User: The target is small ribosomal subunit protein uS7 from Cytophaga hutchinsonii.

Target sequence: MRKAKPKKRYLLPDPKFSDTMVTKFVNSLMYDGKKSTAYSIFYDAVALVEKKTSESGLEVWKKALNNVSPQVEVRSRRVGGSTFQVPTEVRPDRKMALGMKWLINYARSRGEKTMTDKLAGEIISASKGEGAAVKKRDDVHRMAEANKAFSHFRF

Starting minibinder: DEIRRYFKPALIELMGYLGQFNWSAAYEAARKYLKKAEEVGAEEYAEFFRDLIERLERILAERARQ

This is the structural model for those sequences.
């Protein structure tokens, strides 16, 4: 049947940890549709994190995501011909999406030799509340805090 | 509505600095515009700039502890 059916957006759990969060992250990590490469990078990075921290690499990665995920952001709102940035709580699905995006993007900016090393380094830093991805979350929270002044102001 | 027109560029400037995470530039501009708002008796604007300055002071103090 060629016409669209109601689409259900579900993801299968990953083959190693049986965790749909892993599948979401690998999909975000994936480059040019190379799924097996993205899985290899993720699993190798988790193993390296575990080796370096002597903790569960998966649990360190989840802690890193939690630390990177924003609670609040600004959204544009048009009022009387002017556009303002309004603090808005982030919905849970968007929190996860932004956290994964920032962890990956800032890992890619790191100076290590391989993506595996880059990702492991960013995961470890973020799990401690450090690193560029956490700094991005903090800046987003600071922007929302500053823009609270605009929330009480009406032209 | 001369007061509104006078401060519209200030609001645009401040939103630009905040959007670039330039807290120091936003702070200095807000202090400048607070003085101007007080000089012309624009109390709603003065109140807005004072509130923004307080928030920026907290942000700058927080960043200084990093």
């Amino acid at each position: 049947m060629r016409k669209a059916k109601p689409k259900k957006r579900y993801l299968l759990p990953d083959p190693k940890f049986s965790d749909t969060m892993v599948t979401k992250f690998v999909n975000s990590l994936m480059y040019d549709g190379k799924k097996s490469t993205a899985y290899s990078i993720f699993y190798d990075a988790v193993a390296l994190v575990e080796k370096k921290t002597s903790e569960s690499g998966l649990e360190v990665w989840k802690k890193a995501l939690n630390n990177v995920s924003p609670q609040v952001e600004v959204r544009s709102r048009r009022v009387g011909g002017s556009t303002f940035q309004v603090p808005t709580e982030v919905r849970p699905d968007r929190k996860m999406a932004l956290g994964m995006k920032w962890l990956i993007n800032y890992a890619r900016s790191r100076g290590e030799k391989t993506m595996t090393d880059k990702l492991a380094g960013e995961i470890i830093s973020a799990s401690k509340g450090e690193g560029a991805a956490v700094k991005k979350r903090d800046d987003v929270h600071r922007m929302a805090e500053a823009n609270k002044a605009f929330s009480h102001f009406r032209f | 509505d001369e007061i509104r027109r006078y401060f519209k560029p200030a609001l645009i400037e401040l939103m630009g600095y905040l959007g670039q995470f330039n807290w120091s530039a936003a702070y200095e501009a807000a202090r400048k515009y607070l003085k101007k708002a007080e000089e012309v008796g624009a109390e709603e604007y003065a109140e807005f700039f004072r509130d923004l300055i307080e928030r920026l002071e907290r942000i700058l103090a927080e960043r200084a502890r990093q």

All structures and binding effects here are computed, not measured.

What happens with glycine in place of the binder's Phe21?

Reply: Predicted binding is weaker. Phe21 sits in a binder loop and rests against the target's Asp139 and Met143, whereas glycine, with no side chain, only grazes Met143. Losing that cover probably matters, and glycine may also loosen the loop. The starting design remains the parent, the best so far, on which the next variant is built.

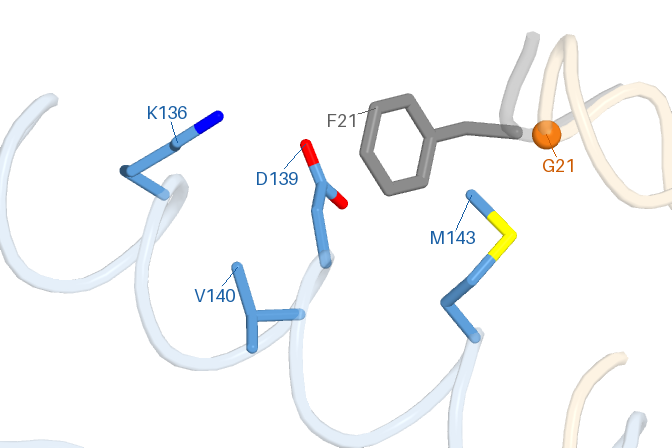
Glycine in place of Phe21 near target Asp139 and Met143, with the old side chain in gray, the new residue in orange and target residues in blue. Throughout, dashed lines are the polar contacts of just the one model drawn; the description keeps to bonds found in a majority of the models.

User: What about tryptophan in place of Lys8, alanine in place of Leu11 and leucine in place of Phe48?

Reply: The predicted effect is positive, and this variant becomes the parent. In helix 1, Lys8 hardly reaches the target's Ser82, while tryptophan hydrogen-bonds to it and lies against target Phe155. Ala11 still touches Phe155, and Leu48 in helix 3 keeps the contacts with target Ala149, Phe150 and Phe153. Tryptophan makes the most visible change, but the three substitutions arrive together, so none can take the credit.

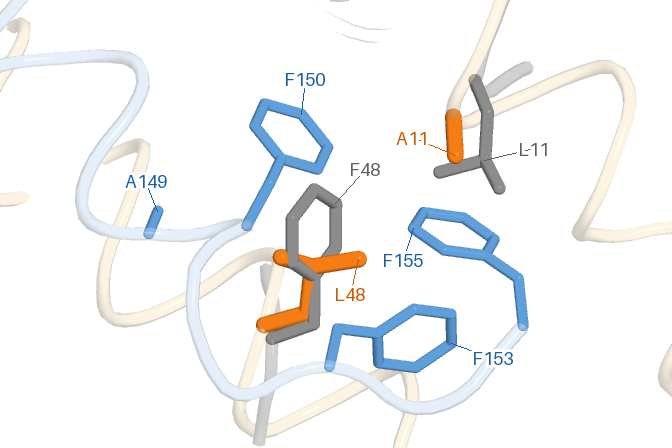
Leucine in place of Phe48 and alanine in place of Leu11, with target Ala149, Phe150, Phe153 and Phe155.

User: And glycine in place of Phe21 together with alanine in place of Arg55?

Reply: This variant is far less likely to bind, by the model, and is dropped. In the parent, Arg55 in helix 3 forms a salt bridge with target Glu145 and a hydrogen bond to its backbone. The variant cannot be placed reliably on the target, so it is only an inference that removing both side chains leaves too little to anchor it.

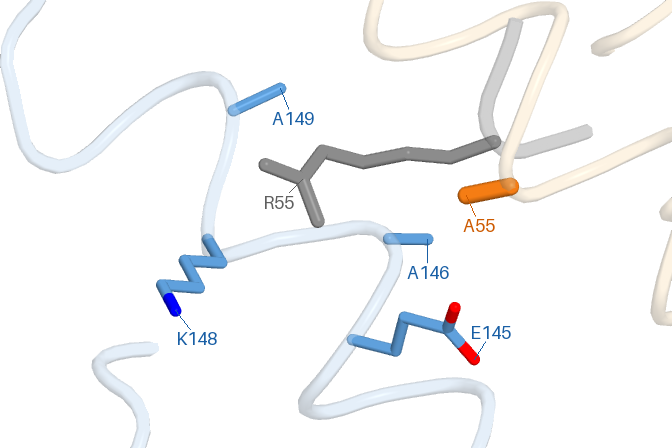
Alanine in place of Arg55, with target Glu145, Ala146, Lys148 and Ala149.

User: How does lysine in place of Ile12 fare, with methionine in place of Arg63?

Reply: Predicted binding is stronger, and both substitutions carry forward. Arg63 in helix 3 pairs with target Asp139 but also sits near the positive charge of target Arg142. Methionine gives up the salt bridge and packs against Arg142, plausibly relieving repulsion. Position 12 in helix 1 only brushes target Ser82 either way, though its contribution cannot be separated out.

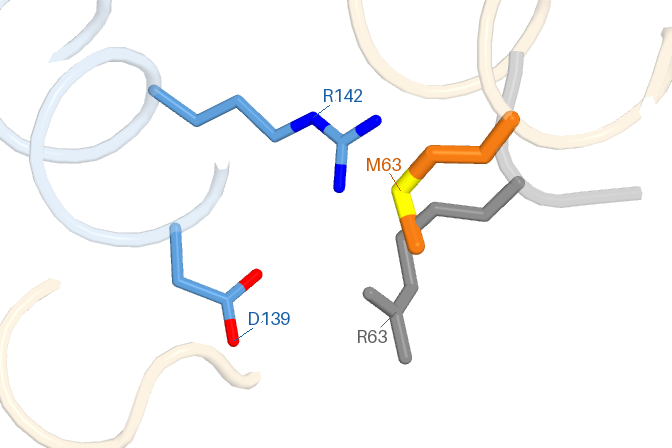
Methionine in place of Arg63, beside target Asp139 and Arg142.

User: What does valine in place of Arg55 do?

Reply: It has a strongly negative predicted effect, so the parent stays. Valine still touches target Glu145 and Ala146, but forms no salt bridge and does not reach Lys148 or Ala149. The binder's Asp51 and Leu52 also lose contact with Ala149. Arginine's charge and length both seem useful here, despite the like charge on target Lys148.

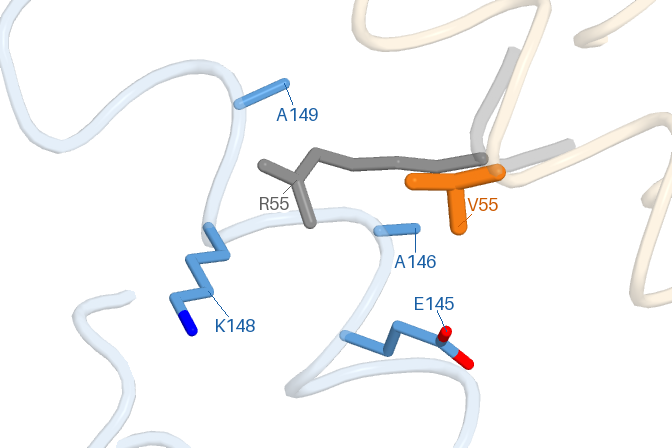
Valine in place of Arg55, with target Glu145, Ala146, Lys148 and Ala149.

User: And tyrosine in place of Phe21?

Reply: Predicted binding is essentially unchanged, and Phe21 is kept. Tyrosine meets the same target residues, Asp139 and Met143. The aromatic ring appears to do the work, with no evident benefit from the added hydroxyl.

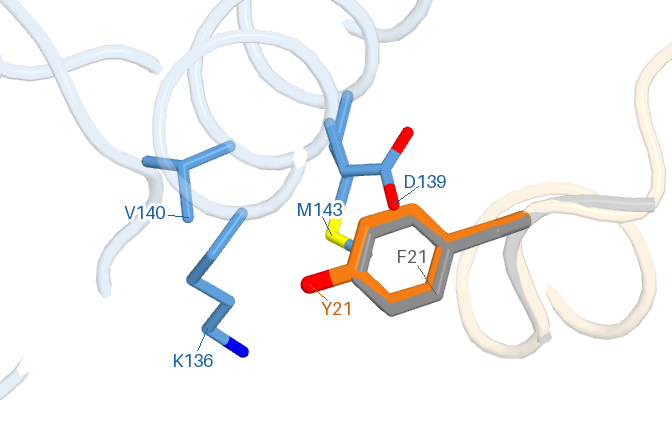
Tyrosine in place of Phe21, near target Asp139, Val140 and Met143.

User: What about histidine in place of Ala11, isoleucine in place of Leu18 and tryptophan in place of Phe21?

Reply: By the score, this variant is level with the parent, which stays. His11 reaches target Phe84 and Phe155, Ile18 in helix 1 adds target Phe150 to its contact with Ala146, and Trp21 still covers Asp139 and Met143. Meanwhile, the binder's Trp23 loses Met143, and its Leu52 and Arg55 lose Ala146. The gains and losses may cancel.

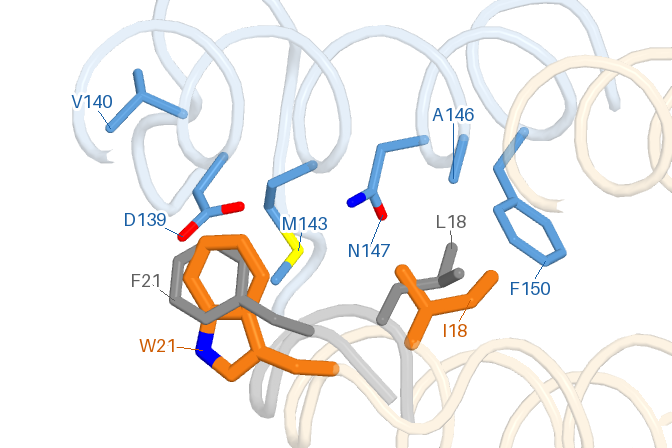
Isoleucine in place of Leu18 and tryptophan in place of Phe21, with target Asp139, Met143, Ala146 and Phe150.

User: Suppose isoleucine in place of Leu18 comes with methionine in place of Tyr45 and isoleucine in place of Leu56?

Reply: The predicted effect is neutral, and nothing carries forward. Ile18 touches target Met143 as well as Ala146. In helix 3, Met45 takes over tyrosine's contact with target Phe153, while position 56 loses its marginal touch on Ala146. Small shifts elsewhere go both ways, suggesting that these hydrophobic exchanges rearrange the packing without improving it.

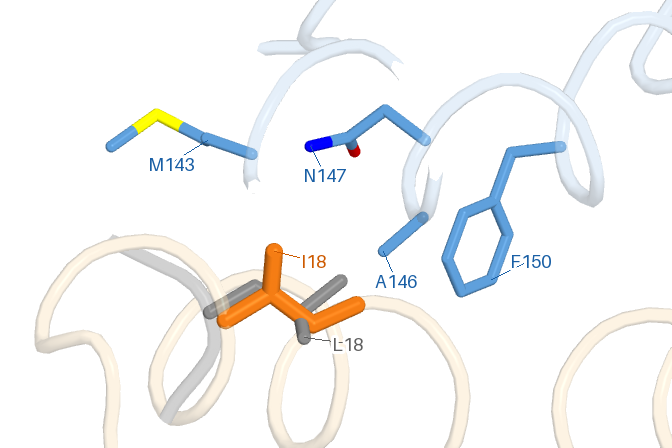
Isoleucine in place of Leu18, near target Met143, Ala146 and Phe150.

User: What follows from asparagine in place of Asp51, leucine in place of Arg55 and methionine in place of Gln66?

Reply: Predicted binding is much weaker, so the parent stands. Leu55 cannot form the salt bridge with target Glu145, and Asn51 in helix 3 loses contact with target Ala149. Met66, at the binder's tail, picks up target Lys135, but that does not compensate. Given the valine result, losing Arg55 is the likeliest cause, though this variant does not isolate it.

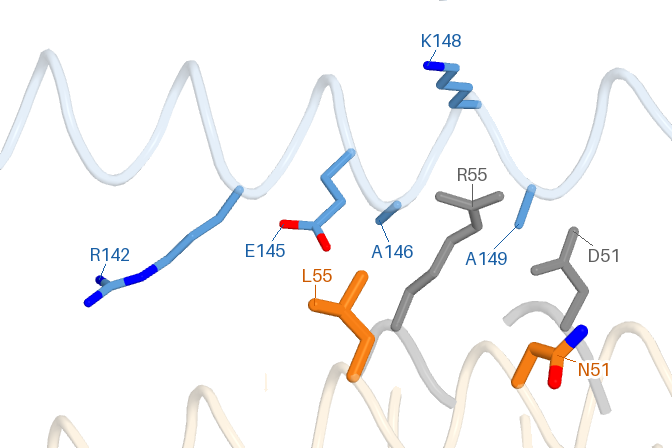
Leucine in place of Arg55 and asparagine in place of Asp51, with target Glu145, Ala146 and Ala149.

User: How about glutamine in place of Leu48?

Reply: That variant is far inferior by the score, and Leu48 stays. Leucine nestles against target Ala149, Phe150 and Phe153. Glutamine keeps only Phe153 of these, while gaining a hydrogen bond to the backbone of target His152. A polar amide is costly to remove from water, and the new bond probably cannot repay that cost and the lost hydrophobic packing.

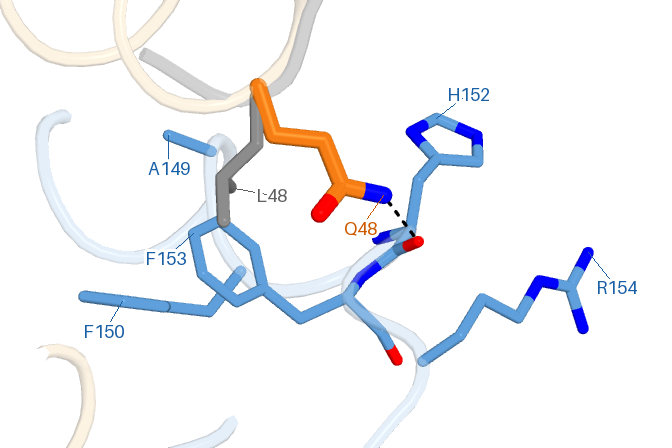
Glutamine in place of Leu48, with target Ala149, Phe150, His152 and Phe153.

User: And lysine in place of Arg58, with histidine in place of Glu62?

Reply: The predicted effect is negative, so neither is kept. Both lie in helix 3. Arg58 forms a salt bridge with target Glu145, whereas lysine makes no lasting contact despite its similar charge. Position 62 only skims target Arg142 before and after. The lost bridge is a plausible explanation, perhaps because lysine lacks arginine's reach and broad charged tip, but the histidine may also contribute.

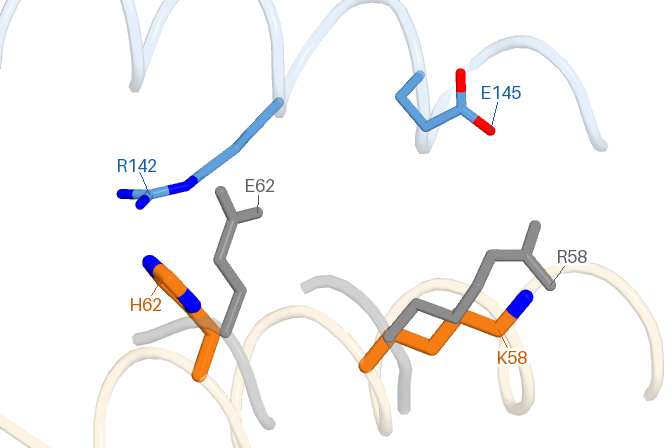
Histidine in place of Glu62 and lysine in place of Arg58, near target Arg142 and Glu145.

User: What does valine in place of Leu14 change?

Reply: Predicted binding stays about the same, and the parent is retained. Leu14 in helix 1 only grazes target Phe150, and the shorter valine has no stable contact. There is apparently little to lose at this position.

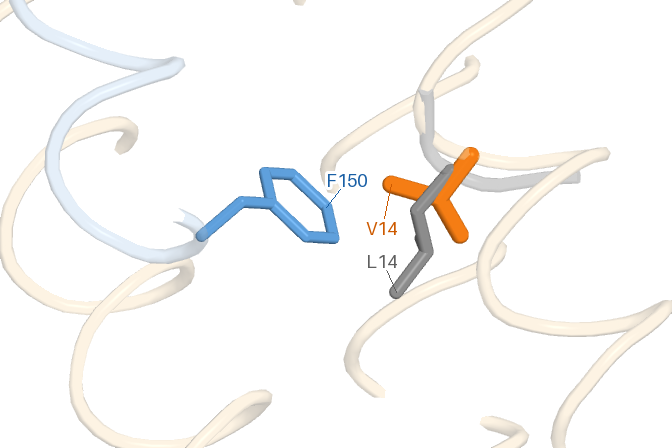
Valine in place of Leu14, near target Phe150.

User: And tyrosine in place of Leu18?

Reply: By the model, this variant is much less likely to bind, and it is discarded. Leu18 rests on target Ala146, whose small side chain lets the binder come close. With tyrosine, no dependable arrangement of the complex emerges. Since variants with isoleucine are tolerated, the long ring and its hydroxyl may simply not fit.

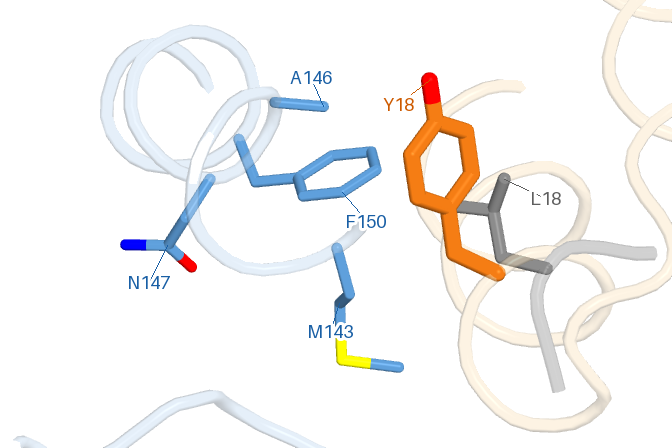
Tyrosine in place of Leu18, with target Met143, Ala146, Asn147 and Phe150.

User: What about methionine in place of Lys12?

Reply: It roughly ties with the parent by the score, so Lys12 remains. Lysine hardly touches target Ser82, while methionine settles against target Phe84. An added hydrophobic contact looks favorable, so the contacts alone do not explain the lack of gain.

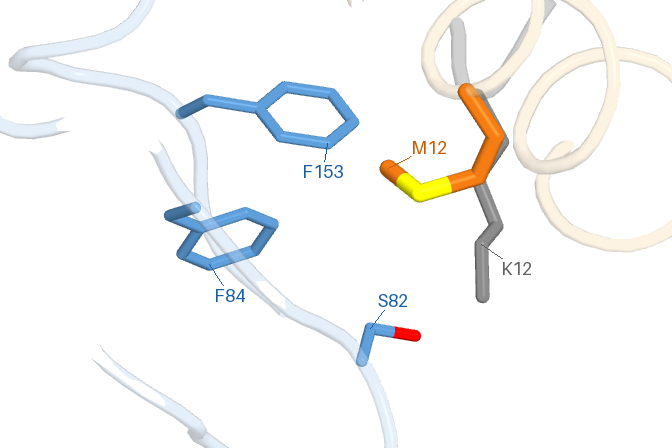
Methionine in place of Lys12, near target Ser82 and Phe84.

User: How does isoleucine in place of Arg55 fare?

Reply: Predicted binding is far weaker, and Arg55 stays. Isoleucine contacts target Glu145 and Ala146, but loses the salt bridge and the reach to Lys148 and Ala149. This matches valine and leucine, suggesting that hydrophobic bulk cannot replace a long, positive side chain here.

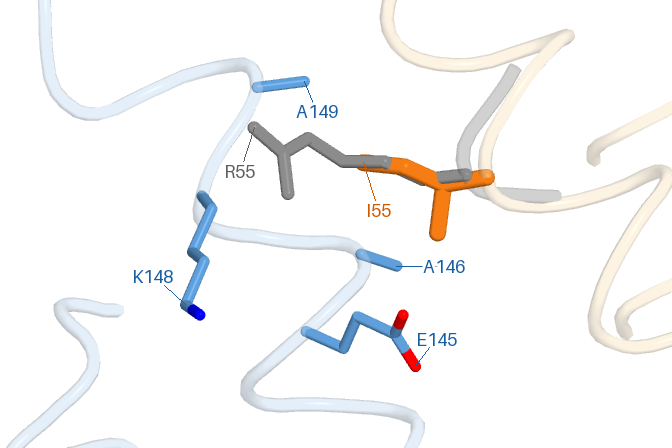
Isoleucine in place of Arg55, with target Glu145, Ala146, Lys148 and Ala149.

User: And phenylalanine in place of Trp23?

Reply: This variant is superior by the score and becomes the parent. From helix 2, either ring lies against target Arg142 and Met143. The difference appears at the binder's Ile59, which gains contacts with target Glu145 and Ala146. The smaller ring may let helix 3 sit more snugly.

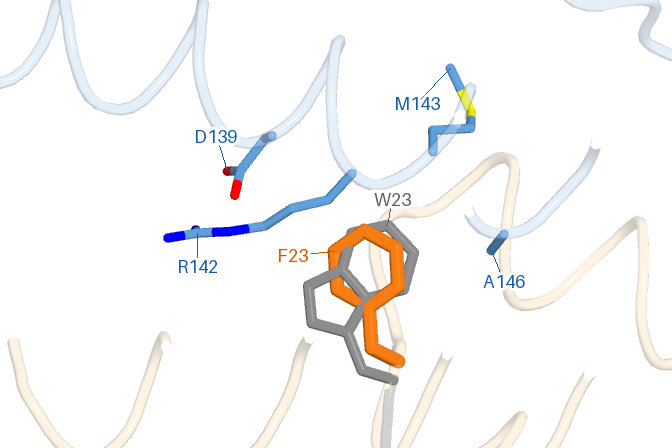
Phenylalanine in place of Trp23, with target Arg142, Met143 and Ala146.

User: What about lysine in place of Trp8, aspartate in place of Gly16 and phenylalanine in place of Leu48?

Reply: The predicted effect is neutral, leaving the parent as it is. Lys8 largely gives up tryptophan's packing against target Ser82, Phe84 and Phe155, and position 16 in helix 1 stays clear of the target. However, Phe48 now reaches Phe155, as do the binder's Phe7, Tyr45 and Phe49, which may make up for the loss.

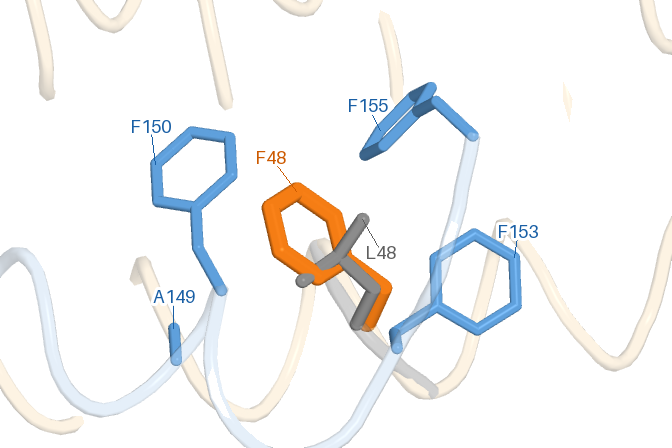
Phenylalanine in place of Leu48, with target Ala149, Phe150, Phe153 and Phe155.

User: What happens with alanine in place of Leu18 and phenylalanine in place of Leu56?

Reply: Predicted binding is much weaker, and neither substitution is kept. In the parent, Leu18 lies against target Ala146 and Leu56 just brushes it. The variant's position on the target is too uncertain to show new contacts. Alanine may leave a gap, or phenylalanine may crowd its neighbors, and the two effects cannot be told apart.

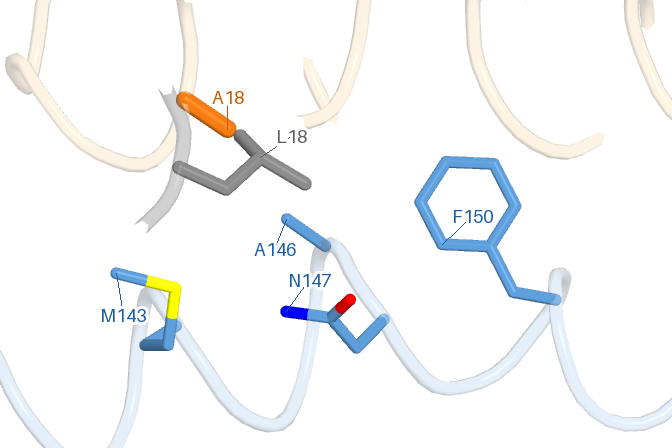
Alanine in place of Leu18, with target Met143, Ala146, Asn147 and Phe150.

User: And phenylalanine in place of Leu48 on its own?

Reply: It is about as likely to bind as the parent, by the model, so Leu48 is kept. Phenylalanine retains target Ala149, Phe150 and Phe153 and adds Phe155, while the binder's Leu52 loses Phe150 and its Arg55 loses Ala149. Either hydrophobic residue seems to suit this patch. The similar result with Lys8 and Asp16 also suggests that Trp8 is dispensable, at least alongside Phe48.

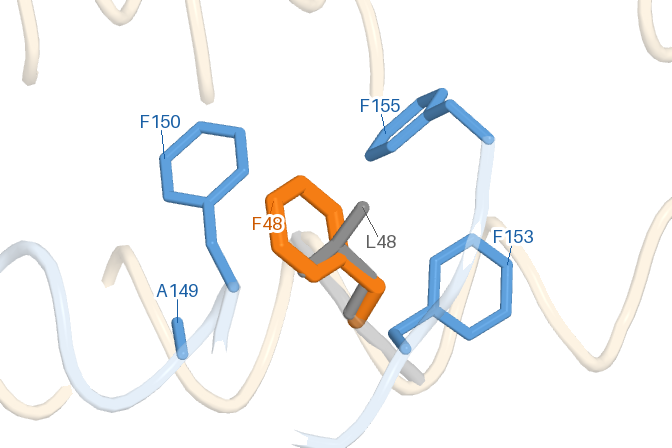
Phenylalanine in place of Leu48, beside target Ala149, Phe150, Phe153 and Phe155.

User: Which design comes out best overall?

Reply: The current parent does, and by the score it is far superior to the starting design. It carries Trp8, Ala11, Lys12, Phe23, Leu48 and Met63.

Final sequence: DEIRRYFWPAAKELMGYLGQFNFSAAYEAARKYLKKAEEVGAEEYAELFRDLIERLERILAEMARQ

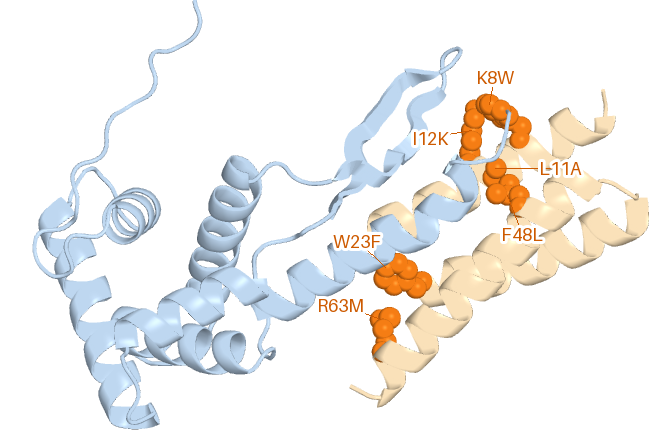
The whole final complex, with the target in pale blue, the binder in pale orange and the side chains that differ from the start as orange spheres.

User: What does this target want from a binder?

Reply: The predictions favor hydrophobic packing along the target helix from Asp139 to Phe150, secured by salt bridges to target Glu145. Those bridges call for arginine at binder position 55, and probably at 58. Position 18 suits leucine or isoleucine over target Ala146, and position 48 suits leucine or phenylalanine against target Ala149, Phe150 and Phe153. Near target Met143, the model prefers an aromatic ring at position 21 and phenylalanine over tryptophan at 23. Methionine at 63, beside target Arg142, may help, though it never appears as a lone substitution.

The changes to avoid, by these predictions, are an aliphatic residue at binder position 55, glycine at 21, a polar residue such as glutamine at 48, and tyrosine or possibly alanine at 18.